Side-chain recognition of a DUF6318 protein by an antibody Fv

The target, a DUF6318 domain-containing protein from Cellulomonas sp. Root137: MAGAVDVATYFVELYPYLFATGDVTQWEQLSAPDCVFCHDVIEDADALVAQGQRREGGTVSVGYAVGAEIGEASSYSVDLTMDEAPARVIDSDGTEVDAWSVAQSYRTGVVLLHDGAAWSIRAVEPVPVNP

The starting Fv, numbered sequentially along each chain: VH: EVQLVESGGGLVQPGGSLRLSCAASGFNFVIYRIHWVRQAPGKGLEWVAKINWGTGVKYYADSVKGRFTISADTSKNTAYLQMNSLRAEDTAVYYCSREVRKSTVLIMDYWGQGTLVTVSS VL: DIQMTQSPSSLSASVGDRVTITCRASQDIGTNFAWYQQKPGKAPKLLIYSATTLQSGVPSRFSGSRSGTDFTLTISSLQPEDFATYYCQQSYSRTSLTFGQGTKVEIK

The site combined an acidic helical face (D40, E43, D44), aromatic residues (Y15, F19, W100) and strand segments bearing D98 and E125 to P128. The antibody met it mainly through its heavy-chain loops. All structures and outcomes were computational predictions, untested by experiment. Each step modified the parent, the best design up to that point.

1. Changing heavy-chain T to Y at position 55 and G to T at position 56 was predicted to hold the target far more weakly. In CDR-H2, T55 had nestled against target Y15, F19 and D44, hydrogen-bonding to D44 and, through its backbone, to R55. Y55 touched only W100. Although T56 reached F19, L48 and R55, it apparently could not compensate.

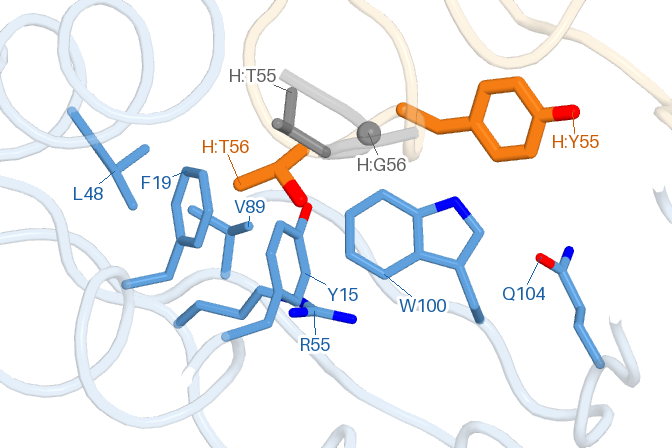
Heavy-chain T55Y and G56T near target Y15, F19 and W100, with the old binder overlaid on the new pose (old side chains gray, new orange, target blue). Here and below, any dashes link polar atoms that lie close in one sampled model; some don't hold up in repeat predictions, and the text doesn't count them.

2. When heavy-chain V to M at position 30 and R to H at position 33 were introduced into CDR-H1, predicted binding declined. M30 added target Y106 to the existing P128 contact. H33 still touched D40 and hydrogen-bonded to D44, but lacked arginine's salt bridges to D40, E43 and D44.

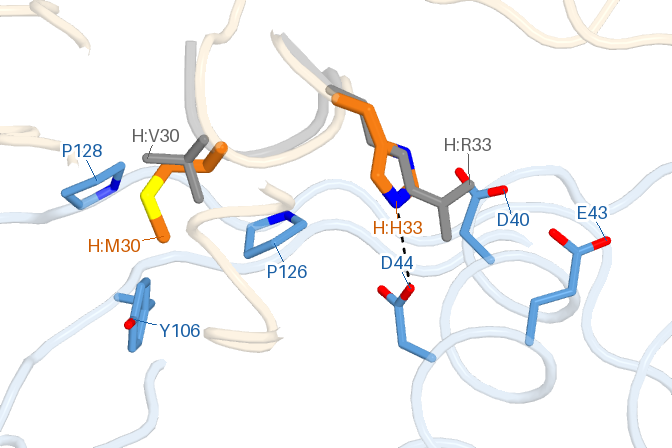
Heavy-chain V30M and R33H with target D40, E43, D44, Y106 and P128.

3. Heavy-chain R to H at position 33, taken alone, seemed to hurt predicted binding severely, and the complex could not be modelled confidently. Shorter and mostly uncharged, histidine was probably a poor match for three carboxylates. The milder loss in step 2 suggested that M30 had partly compensated.

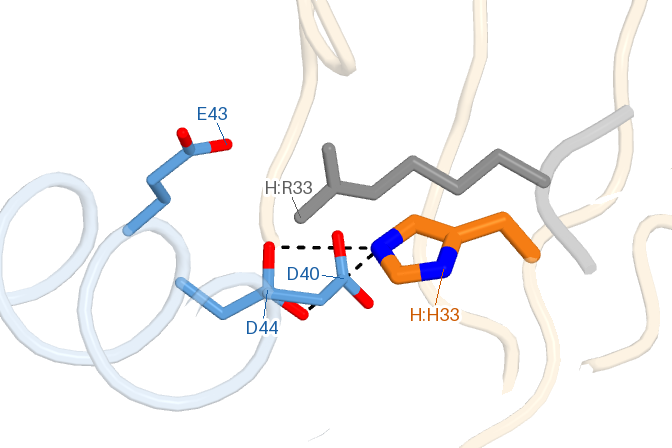
Heavy-chain R33H with target D40, E43 and D44.

4. With heavy-chain I to Y at position 31 and T to F at position 55, predicted binding came out far weaker than for the parent. I31 had rested on target E125 and P126, and T55 had supplied both packing and hydrogen bonds. No reliable arrangement emerged for the two rings, and their effects could not be separated.

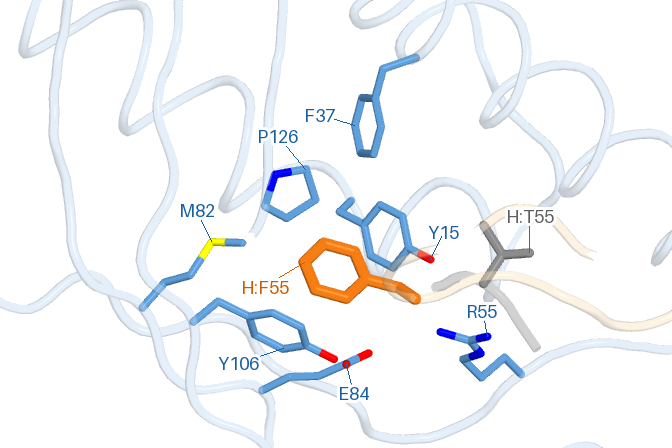
Heavy-chain T55F with target Y15, F37 and R55.

5. In CDR-L3, light-chain S to R at position 91 and T to A at position 95 reduced predicted binding. Neither original residue had held the target, and only A95 now grazed it, at E43. The antibody shifted, and heavy-chain N28 and R33 lost their hydrogen bonds to the target backbone, suggesting an indirect effect.

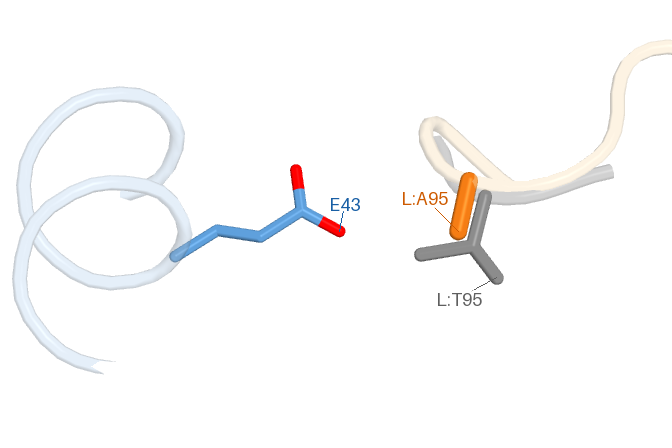
Light-chain T95A near target E43, with the old binder overlaid on the new pose.

6. The variant with heavy-chain G to Y at position 56 and Y to F at position 59 matched the parent in predicted affinity. Where glycine had only brushed the target, Y56 lay against W100 and hydrogen-bonded to Q104. F59 kept A47 and reached Q51 but lost the hydrogen bond to D44. Gain and loss may have cancelled, and the parent was retained.

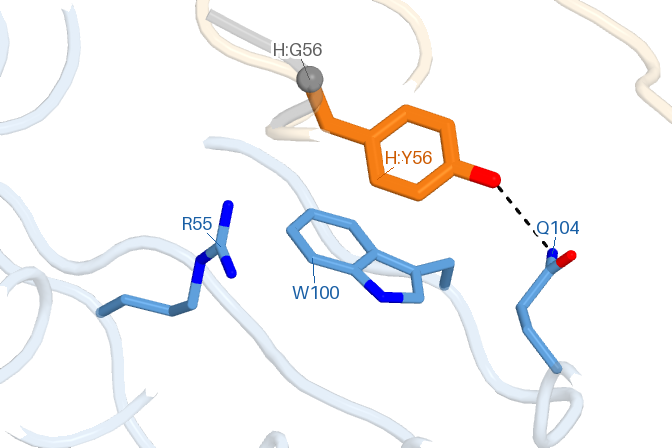
Heavy-chain G56Y with target R55, W100 and Q104.

7. Changing heavy-chain K to Y at position 58 was predicted to loosen the hold on the target greatly. This CDR-H2 lysine had formed a salt bridge with target D98, which neutral tyrosine could not reproduce, and the variant's placement was uncertain.

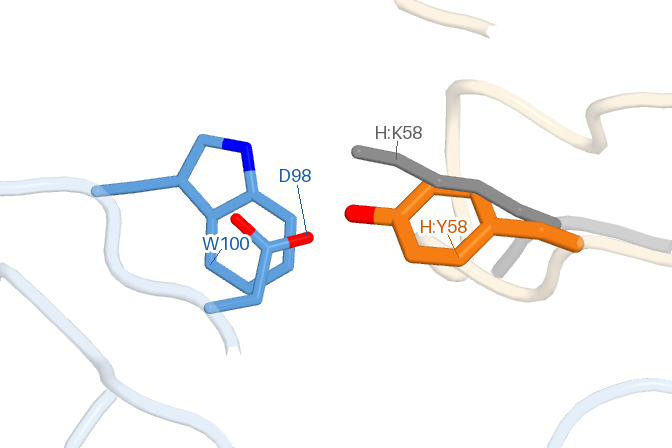
Heavy-chain K58Y overlaid on the earlier design's pose, near target D98 and W100.

8. When heavy-chain G to R at position 56 and K to E at position 102 were introduced, predicted binding improved greatly. R56 lay against target W100, a pairing suited to arginine's flat, cationic group, and heavy-chain V57 gained contact with F19. Position 102, in CDR-H3, made no lasting contact in either form. Neither substitution was tested alone, and both entered the new parent.

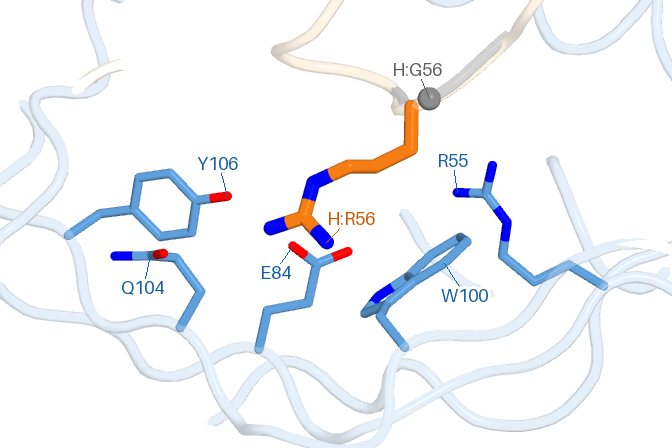
Heavy-chain G56R with target E84, W100 and Q104.

9. Heavy-chain K to R at position 58 with light-chain R to Y at position 94 seemed neutral for predicted binding. R58 preserved the salt bridge to target D98, consistent with charge being the main requirement there. Y94 leaned on E43 as arginine had. Neither was kept.

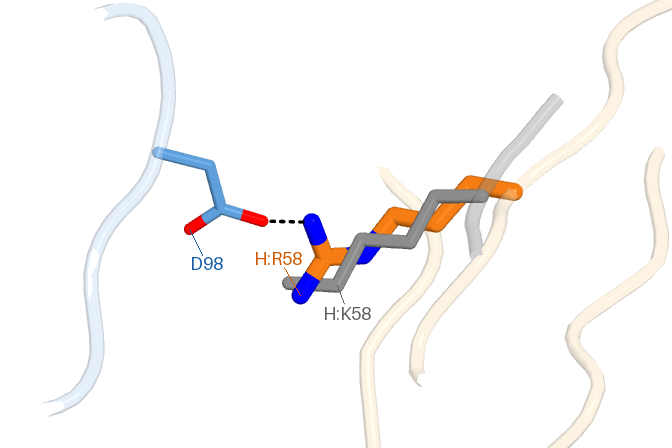
Heavy-chain K58R with target D98.

10. With heavy-chain I to L at position 31 and light-chain T to A at position 95, predicted binding came out stronger. In this parent, I31 had only skimmed target D40, whereas L31 settled onto E125 and P126. Heavy-chain framework residue T74 gained P128 and N130, although heavy-chain R101 lost its salt bridges. Position 95 stayed off the target, making leucine's fit a plausible but unproven cause. Both substitutions were carried forward.

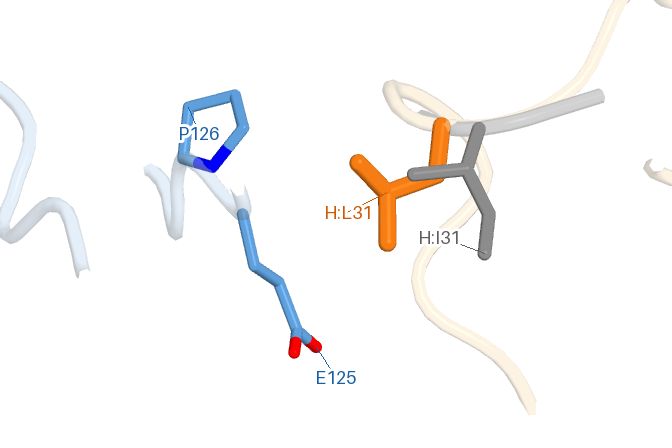
Heavy-chain I31L with target E125 and P126.

11. In this binder, heavy-chain T to K at position 55 sharply reduced predicted binding. Lysine kept none of threonine's contacts, despite the nearby negative charge of target D44, and heavy-chain G54 lost its hydrogen bond to Y15. Together with the Y and F variants, this suggested a niche too confined for larger side chains.

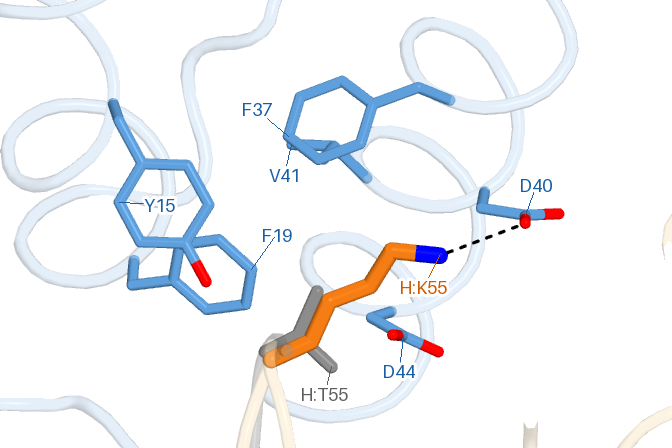
Heavy-chain T55K with target Y15, F19, V41 and D44.

12. The variant with heavy-chain R to Q at position 56 and K to E at position 58 lost predicted affinity. Q56 still touched target W100 but gave up a salt bridge that R56 made with E84 in this parent. E58 placed a negative charge beside D98. Both changes plausibly worsened charge complementarity.

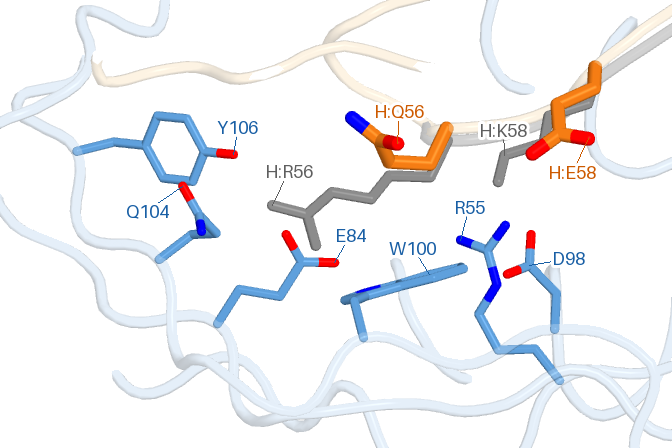
Heavy-chain R56Q and K58E with target E84, D98 and W100.

13. Changing heavy-chain R to N at position 33 and V to T at position 57 was predicted to weaken the hold greatly. Short, neutral N33 no longer engaged the acidic helix, echoing the loss with histidine. The more polar T57 stayed on target D44 but left F19, which may have added to the cost.

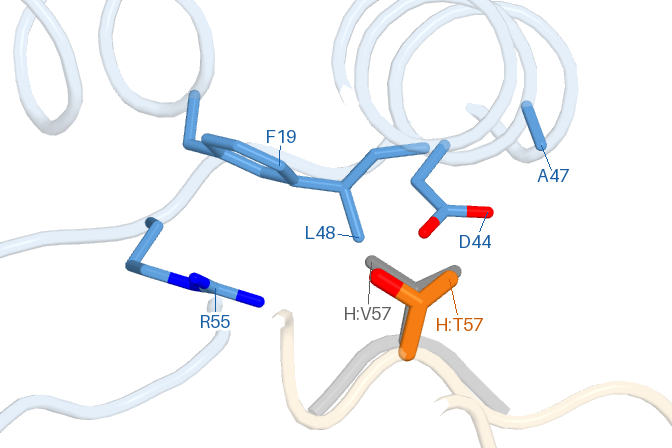
Heavy-chain V57T with target F19, D44 and A47.

14. When heavy-chain M to L at position 108 and light-chain F to L at position 33 were introduced, predicted binding held steady. These CDR-H3 and CDR-L1 positions made no persistent target contact before or after, and the parent stood.

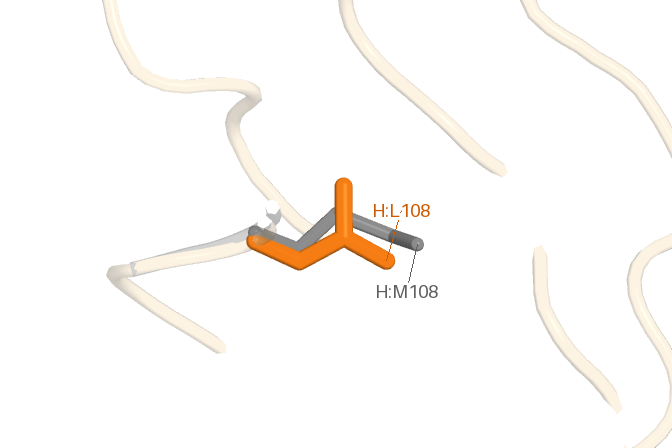
Heavy-chain M108L, with no target residue near enough to draw.

15. Heavy-chain W to P at position 53 seemed to help predicted binding. Tryptophan had touched target Y106, whereas proline made no stable contact. Heavy-chain R101 regained its salt bridge to D40, but several other contacts disappeared. The contacts did not explain the gain, though proline may have stiffened CDR-H2 favorably. This variant became the parent.

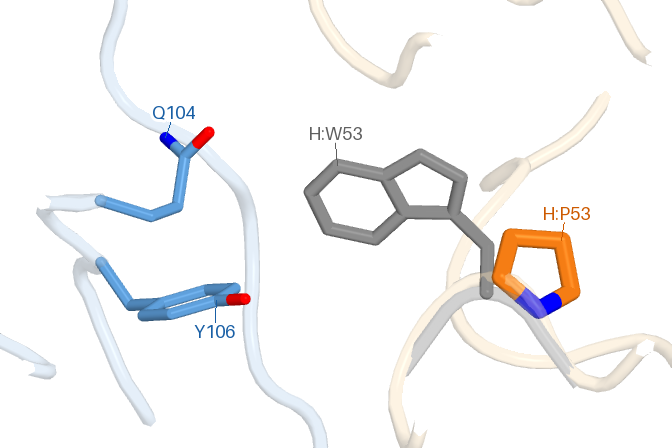
Heavy-chain W53P with target Q104 and Y106.

16. With heavy-chain Y to N at position 59, predicted binding came out about equal to the parent's. N59 gave up the hydrogen bond to target D44 and only grazed A47 and Q51. A new salt bridge from heavy-chain K50 to E43 may have compensated, although the one from R101 to D40 was lost. The substitution was not kept.

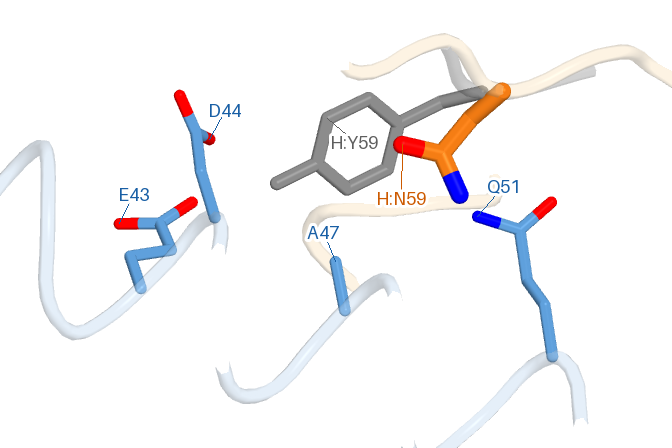
Heavy-chain Y59N with target D44, A47 and Q51.

The best design came from step 15 and carried heavy-chain L31, P53, R56 and E102 with light-chain A95. Its interface was modelled confidently, and its predicted binding far exceeded that of the starting Fv.

Its sequence: VH: EVQLVESGGGLVQPGGSLRLSCAASGFNFVLYRIHWVRQAPGKGLEWVAKINPGTRVKYYADSVKGRFTISADTSKNTAYLQMNSLRAEDTAVYYCSREVRESTVLIMDYWGQGTLVTVSS VL: DIQMTQSPSSLSASVGDRVTITCRASQDIGTNFAWYQQKPGKAPKLLIYSATTLQSGVPSRFSGSRSGTDFTLTISSLQPEDFATYYCQQSYSRASLTFGQGTKVEIK

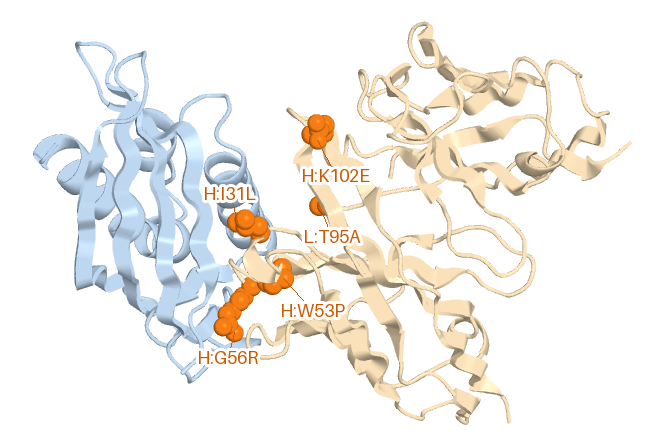
The final complex, with the target pale blue, the binder pale orange and side chains differing from the start as orange spheres.

The predictions favored three heavy-chain anchors: arginine at position 33 for target D40, E43 and D44; a small, hydrogen-bonding threonine at 55 between Y15, F19 and D44; and a positive side chain at 58 for D98. Around these, they favored arginine at 56 against W100 and leucine at 31 against E125 and P126, each supported only in a paired substitution, and proline at 53. Heavy-chain position 59 tolerated change. The changes to avoid were shorter, uncharged residues at 33, larger ones at 55, and loss or reversal of the charge at 58.